# Mutating a minibinder against an archaeal PadR regulator

The target is a PadR family transcriptional regulator from a Candidatus Bathyarchaeota archaeon.

Target sequence: MAGRKSCAVRLSVFKGKEAKRNRMVFQVLAEKSPQTAWKMFKELKKQKGLTKLDYGVLIDRINDLYESDYLMKVGETKTMPGTETGLYQLTPRAELAVILDKTDLDKFVKTADYHRIFMALEAFQNPKQ

Starting binder: MSRRLRRALRRLARRLERQGIELSEETLLRVLIAAIMAERGIDPASPEAIERAVEYARILEEE

A model of the two together, with the target as the first chain:
């Protein structure tokens, strides 16, 4: 069942041991982007349940999400002479993951009215108006 | 593509078929994503929304 593997990979970003941290990284970047890892760290430590968050743990989480194409670097900034740090934001893959995580697909397709569906269909049939 | 997503697409397809509308799976997925984005207040007619929905559908199809 090959299709299950690819779906599980996308769901796995929000499942398992790292799910809570992944959601919080995505949320802080969704609220304010782009950000350096240090600014993200300071924001995350303000949240309930993350006051003991270790910066090294966050850096590992950010690097994993970057390598998995959930984060991208969109620039660099200097914190001191000769030191550069990356500015991160969400990729479309991460944005999509968040949208799907917040959507009950079964309920949505049962209850979405035809007006909304037809507006979407018309937009694809008549783009760039 | 996940079992849950495929089930949702089949249900949407049946709703549209009752209205005399038949879409390819590719178009159906794009419409579903755009409708979800519109429910969240994103204007589906904007060029940015269309491009974003196409990109999201492409990501889901690359399984």
């Amino acid at each position: 069942m090959a299709g299950r593997k690819s779906c599980a990979v996308r769901l796995s970003v929000f499942k398992g041991k790292e799910a809570k941290r992944n959601r919080m990284v995505f949320q802080v970047l969704a609220e304010k982007s782009p950000q350096t890892a240090w600014k993200m760290f300071k924001e995350l430590k303000k949240q309930k349940g993350l006051t003991k968050l270790d910066y090294g743990v966050l850096i590992d989480r950010i690097n994993d999400l970057y390598e998995s194409d959930y984060l991208m670097k969109v620039g660099e900034t200097k914190t001191m002479p000769g030191t550069e740090t990356g500015l991160y934001q969400l990729t479309p893959r991460a944005e999509l993951a968040v949208i799907l995580d917040k959507t009950d697909l079964d309920k949505f397709v049962k209850t979405a009215d035809y007006h909304r569906i037809f507006m979407a269909l018309e937009a694809f049939q008549n783009p760039k108006q | 593509m996940s079992r849950r997503l495929r089930r949702a697409l089949r249900r949407l397809a049946r709703r549209l078929e009752r209205q005399g509308i038949e879409l390819s799976e590719e178009t159906l997925l794009r419409v579903l994503i755009a409708a979800i984005m519109a429910e969240r207040g994103i204007d589906p007619a904007s060029p940015e929304a269309i491009e974003r929905a196409v990109e999201y559908a492409r990501i889901l199809e690359e399984e």

All structures and outcomes here are computed predictions, not measurements.

## Mutant 1

The binder gets tyrosine in place of Leu12, which packs against target Ile117, and aspartate in place of Glu63, which forms a salt bridge with target Arg10. The prediction is unfavorable, so the starting binder remains the parent sequence.

Tyr12 adds target Val109, while Asp63 trades the salt bridge for hydrogen bonds to target Ser12. Binder Arg15 also loses a backbone hydrogen bond. These losses may outweigh the gains.

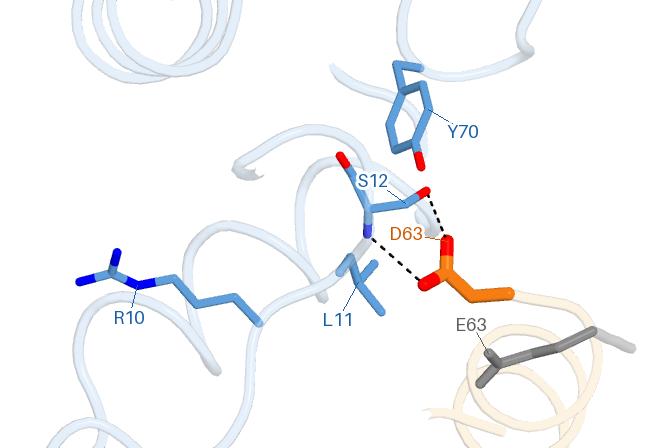
Aspartate in place of Glu63 (old binder overlaid on the new pose) near target Arg10, Leu11 and Ser12, with the old side chain gray, the new orange and the target blue. In every panel, a dashed line is a polar contact in that particular model; the text goes by what most predictions agree on, which may be fewer bonds.

## Mutant 2

Tyrosine goes in place of Glu39, which lies against target Phe108 and Arg116, and threonine in place of Ile59, which packs on target Pro92, Arg93 and Leu96. Applied to the parent sequence, the pair is predicted to strongly disfavor binding.

No reliable pose emerges, so contacts cannot explain the drop.

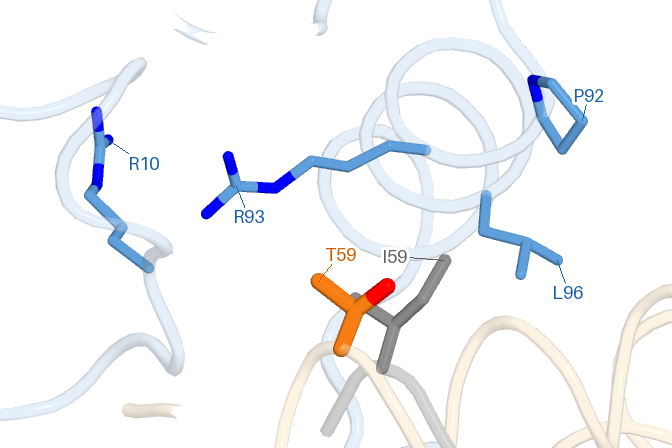
Threonine in place of Ile59, with target Arg10, Pro92, Arg93 and Leu96.

## Mutant 3

This mutant has tyrosine in place of Arg30, leucine in place of Ala35, lysine in place of Ala45 and arginine in place of Ile50. On the target, Arg30 touches Phe124, Ala35 touches Phe108, Ala45 grazes Ala123, and Ile50 meets Ala123, Phe124 and Pro127. Binding-wise, the model rates it improved, and it becomes the parent sequence.

Leu35 now spans target Phe108, Arg116, Ile117 and Ala120, plausibly filling space that alanine leaves empty. Tyr30 stays on target Phe124, Arg50 hydrogen-bonds to that residue's backbone, and Lys45 pairs with target Glu122. No single mutation can claim the gain.

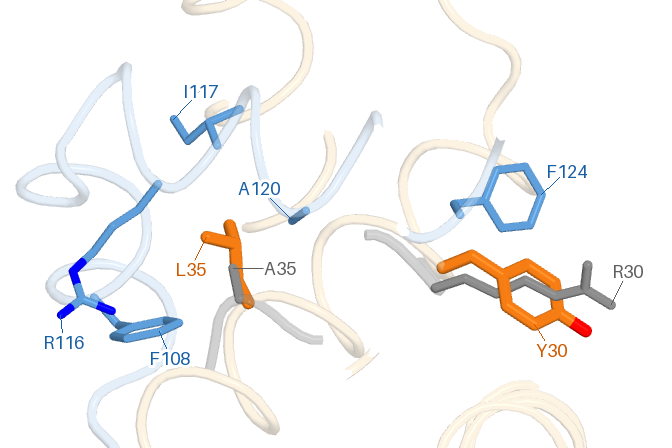
Leucine in place of Ala35 and tyrosine in place of Arg30, with target Phe108, Arg116, Ile117, Ala120 and Phe124.

## Mutant 4

Next come isoleucine in place of Ala38, which only brushes target Arg116, and aspartate in place of Glu39, now touching target Phe108 and salt-bridged to Arg116. At a glance, the pair seems to help predicted binding, and both mutations join the parent sequence.

Ile38 packs against target Arg116, Met119 and Ala120, while Asp39 preserves glutamate's contacts. Extra nonpolar packing is a likely reason, though neither mutation is tested alone.

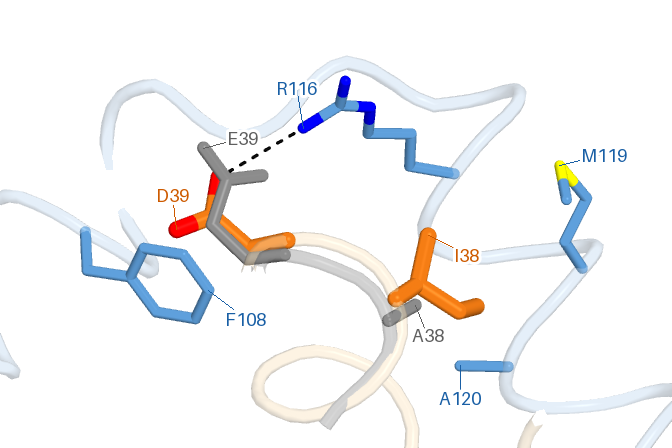
Isoleucine in place of Ala38 and aspartate in place of Glu39, with target Phe108, Arg116, Met119 and Ala120.

## Mutant 5

Asparagine stands in place of Arg11, which touches target Val109 and pairs with Asp106, and leucine in place of Thr27, which skims target Phe124. The mutant shows essentially unchanged predicted binding, and the parent sequence stays.

Asn11 hardly reaches the target and Leu27 makes no lasting contact, suggesting that this salt bridge is dispensable.

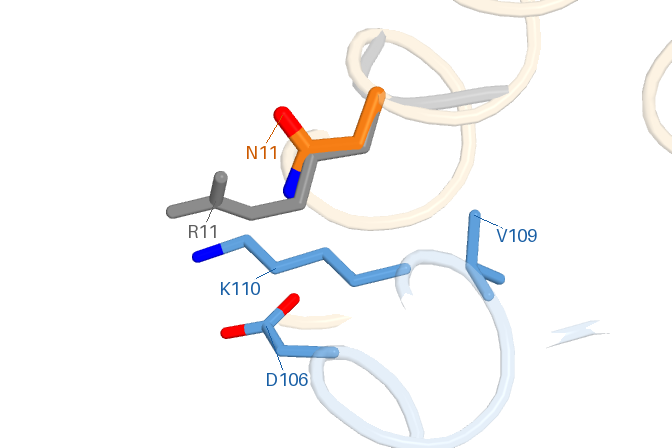
Asparagine in place of Arg11, with target Asp106, Val109 and Lys110.

## Mutant 6

The mutations are serine in place of Ala8, glutamate in place of Ala34, and arginine in place of both Lys45 and Glu63. On the target, Ala8 touches Leu105, Ala34 touches Ala120, Lys45 meets Ala123 and Lys128, and Glu63 engages Leu11, Ser12 and Arg93. This mutant is expected to bind more weakly than the parent sequence.

Ser8 gains a hydrogen bond to target Asp106, but neither arginine holds a contact. Reversing the charge at 63, beside target Arg93, may contribute.

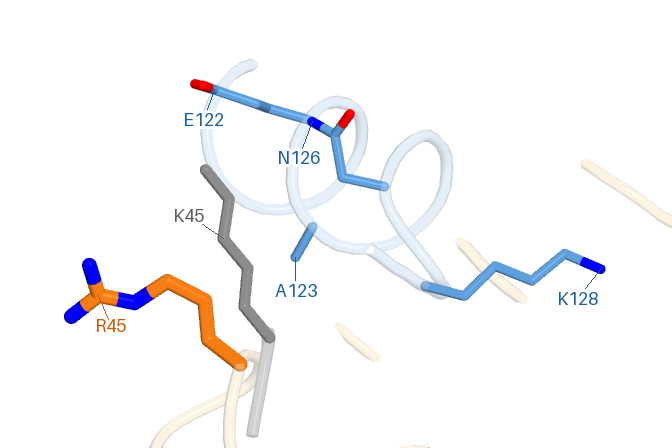
Arginine in place of Lys45, with target Glu122, Ala123 and Lys128.

## Mutant 7

Lysine goes in place of Tyr30, which rests on target Phe124, and arginine in place of Ile38, which covers target Arg116, Met119 and Ala120. Against this target, the prediction is very unfavorable.

Lys30 still reaches target Phe124, but Arg38 keeps only Met119. A positive charge probably suits this largely nonpolar patch poorly, especially beside target Arg116.

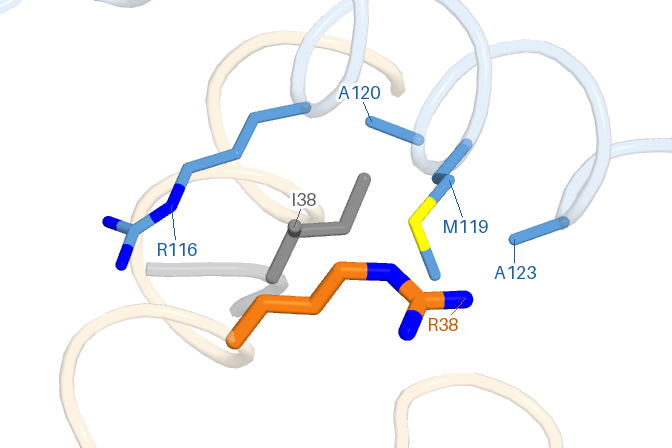
Arginine in place of Ile38, with target Arg116, Met119 and Ala120.

## Mutant 8

Alanine goes in place of both Leu35 and Ile38, which together cover target Phe108, Arg116, Ile117, Met119 and Ala120. Applied to the parent sequence, these mutations sharply disfavor modelled binding.

Ala35 retains only target Phe108, and Ala38 only Arg116. With nothing else mutated, the two larger side chains matter at least as a pair, probably by burying nonpolar surface.

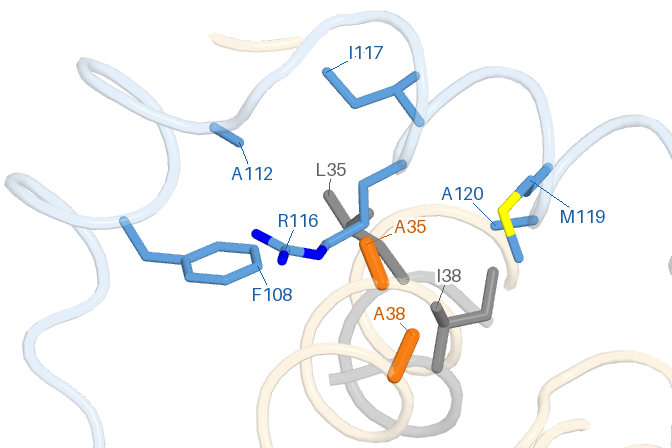
Alanine in place of Leu35 and Ile38, with target Phe108, Arg116, Ile117, Met119 and Ala120.

## Mutant 9

Here alanine is in place of Ile33, which has no stable target contact, and phenylalanine in place of Tyr56, which packs on target Pro92 and Leu96. Binding-wise, the mutant is predicted to be impaired.

Phe56 keeps both partners and Ala33 stays off the target, so their contacts offer no explanation. Ile33 might support the binder's own fold.

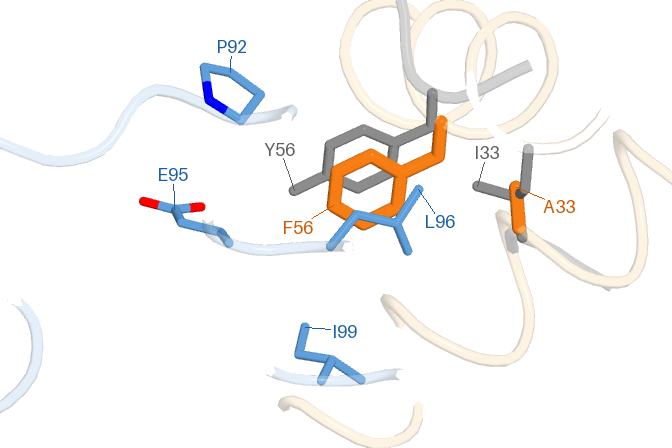
Phenylalanine in place of Tyr56 and alanine in place of Ile33, with target Pro92, Glu95 and Leu96.

## Mutant 10

Serine goes in place of Leu35, which spans target Phe108, Arg116, Ile117 and Ala120, and arginine in place of Lys45, which touches target Ala123 and Lys128. On a quick look, the pair seems to hurt predicted binding.

Ser35 hydrogen-bonds to target Arg116 but loses Ile117 and Ala120, while Arg45 pairs with target Glu122. The new polar contacts apparently cannot replace leucine's packing.

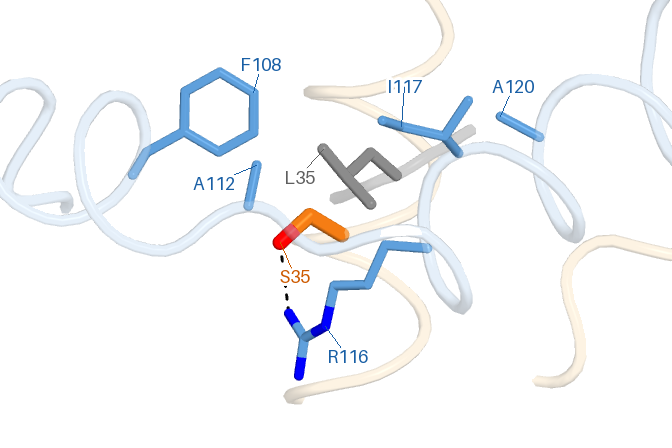
Serine in place of Leu35, with target Phe108, Arg116, Ile117 and Ala120.

## Mutant 11

This mutant carries proline in place of Ala8, alanine in place of Arg15, glutamate in place of Ile38 and glutamine in place of Glu63. Ala8 touches target Leu105, and Arg15 hydrogen-bonds to the target backbone at Val109, Lys110 and Ala112. Ile38 covers target Arg116, Met119 and Ala120, and Glu63 pairs with target Arg93. The mutant shows poorer computed binding.

Ala15 loses those hydrogen bonds, Glu38 swaps packing for a salt bridge to target Arg116, and Gln63 keeps only target Leu11. Any of these could be costly, as could proline within a helix.

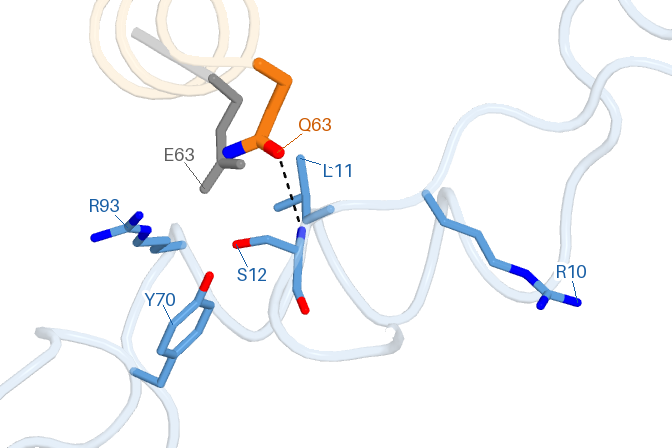
Glutamine in place of Glu63, with target Leu11, Ser12 and Arg93.

## Mutant 12

Now methionine is in place of Ala8, valine in place of Ile38, leucine in place of Lys45 and tryptophan in place of Glu55. On the target, the old residues respectively touch Leu105, the patch around Met119, Ala123 with Lys128, and Pro92. The mutant is expected to bind far more weakly than the parent sequence.

Met8 adds target Asp106 and Trp55 keeps Pro92, but Leu45 loses target Lys128 and Val38 merely grazes Arg116. Valine may be too short, though all four mutations are suspects.

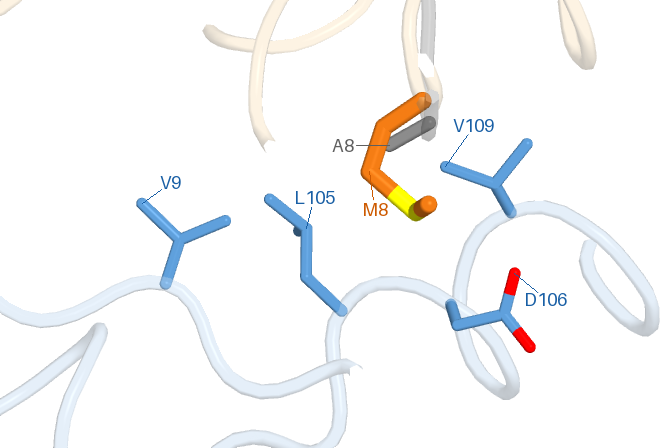
Methionine in place of Ala8, with target Leu105, Asp106 and Val109.

## Mutant 13

Glutamine goes in place of Leu23, which touches target Leu121, and isoleucine in place of Val31, which touches target Ala120 and Leu121. Against the target, the model finds no real effect, so the parent sequence stands.

Both new residues keep the same partners, which probably explains the tolerance.

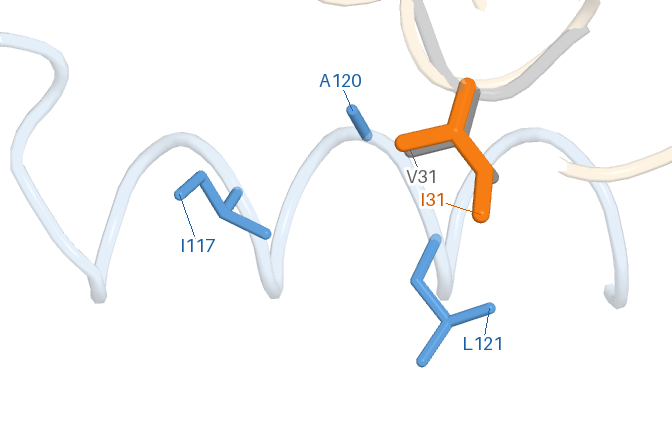
Isoleucine in place of Val31, with target Ile117, Ala120 and Leu121.

## Mutant 14

The binder gets lysine in place of Arg15, glutamate in place of both Ile36 and Pro44, and histidine in place of Arg50. On the target, Arg15 grips the backbone and packs on Tyr114, Ile36 meets Leu105 and Phe108, Pro44 touches Ala123, and Arg50 touches Pro127. Applied to the parent sequence, the set is predicted to heavily disfavor binding.

Glu44 and His50 keep the old partners. Lys15 loses target Ala112 and Tyr114, and Glu36 moves to target Ile99 and Thr103. Lysine's smaller hydrogen-bonding group and a charge at a nonpolar site are both plausible costs.

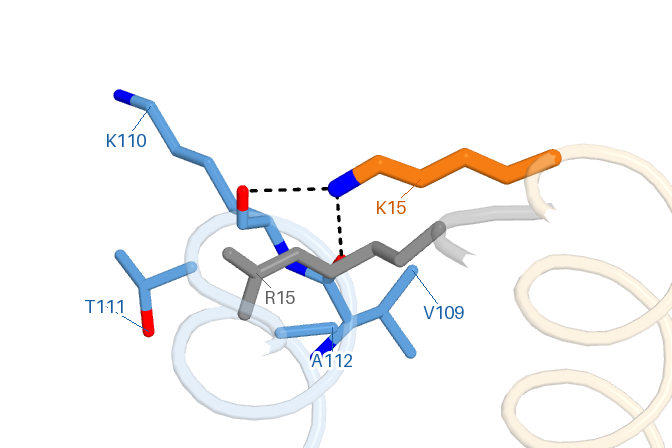
Lysine in place of Arg15 (old binder overlaid on the new pose), with target Val109, Lys110 and Ala112.

## Mutant 15

Proline goes in place of both Asp39, which touches target Phe108 and pairs with Arg116, and Arg50, which touches target Pro127. Binding-wise, the modelled mutant is impaired.

Pro39 loses the salt bridge and Pro50 has no persistent contact. Both sit in helices, which proline may distort.

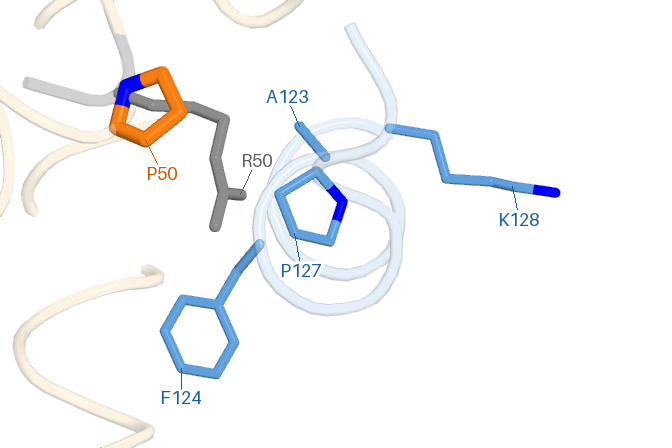
Proline in place of Arg50, with target Phe124 and Pro127.

## Mutant 16

Histidine stands in place of Arg11, the salt-bridge partner of target Asp106, and threonine in place of Leu23, which touches target Leu121. At first pass, the pair seems binding-neutral in the model and is not carried forward.

His11 packs on target Asp106, Val109 and Lys110 without the salt bridge, and Thr23 loses contact. Both positions again look forgiving.

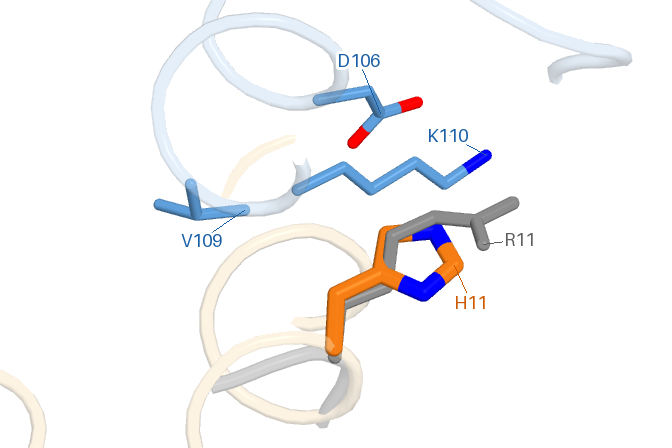
Histidine in place of Arg11, with target Asp106, Val109 and Lys110.

## Mutant 17

This one has valine in place of Leu23, tryptophan in place of Glu55, histidine in place of Tyr56 and alanine in place of Glu63. On the target, Leu23 touches Leu121, Glu55 touches Pro92, Tyr56 covers Pro92 and Leu96, and Glu63 bonds to Ser12 and Arg93. The mutant shows much poorer predicted binding.

Trp55 and His56 both leave target Pro92, Ala63 loses the polar bonds, and Val23 makes only faint contact. Given the tolerance at 23, the mutations near the binder's C-terminus are the likelier cause.

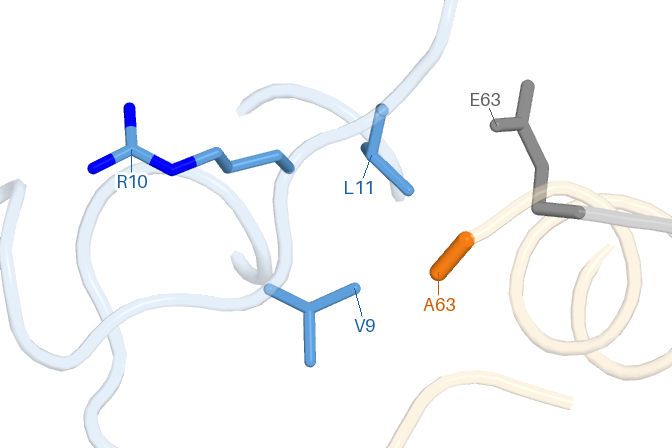
Alanine in place of Glu63 (old binder overlaid on the new pose), with target Val9, Arg10 and Leu11.

## Mutant 18

Isoleucine goes in place of Leu16, which packs on target Ile117, and phenylalanine in place of Thr27, which brushes target Phe124. Binding is expected to be on par with the parent sequence, which is retained.

Ile16 adds target Leu121 and Phe27 settles against Phe124, but binder Ile21 loses target Phe118 and Leu121. The gains and losses may cancel.

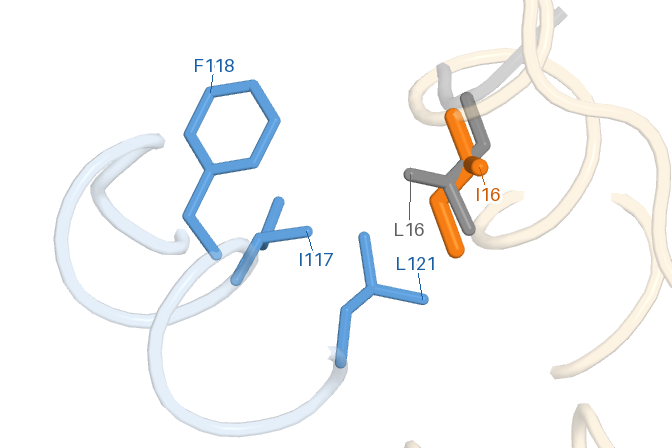
Isoleucine in place of Leu16, with target Ile117, Phe118 and Leu121.

## What this target wants

The best design is mutant 4, which carries Tyr30, Leu35, Ile38, Asp39, Lys45 and Arg50. It has a confidently modelled interface and far better predicted binding than the starting binder.

Final binder: MSRRLRRALRRLARRLERQGIELSEETLLYVLIALIMIDRGIDPKSPEARERAVEYARILEEE

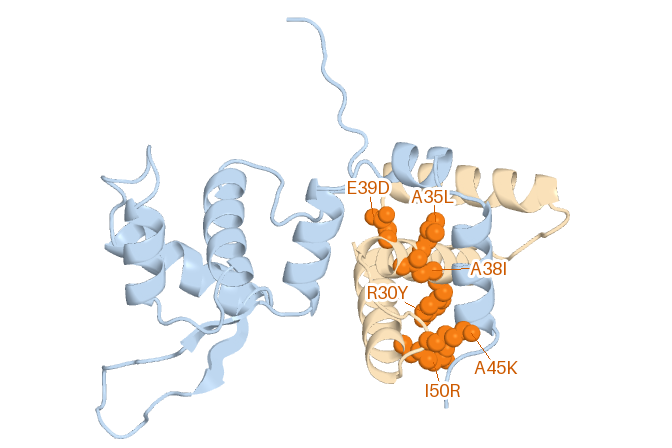
The final complex, target pale blue and binder pale orange, with side chains that differ from the start as orange spheres.

Above all, the predictions favor sizeable nonpolar side chains on the binder's second helix: leucine at 35 and isoleucine at 38, covering target Phe108, Arg116, Ile117, Met119 and Ala120. Every later mutant that shrinks or charges either position fares worse, although always with another mutation present.

More tentatively, they favor Arg15 for hydrogen bonds to the target backbone, a nonpolar residue at 36, Tyr56 and Ile59 around target Leu96, and acids at 39 and 63 facing target Arg116 and Arg93. Tyr30, Lys45 and Arg50 cover the target's C-terminal end, but their individual worth is untested.

Binder positions 11, 23 and 27 look tolerant, and 16 and 31 accept conservative swaps. The predictions argue against prolines in the helices and against trading the packing at 35 and 38 for a hydrogen bond or salt bridge.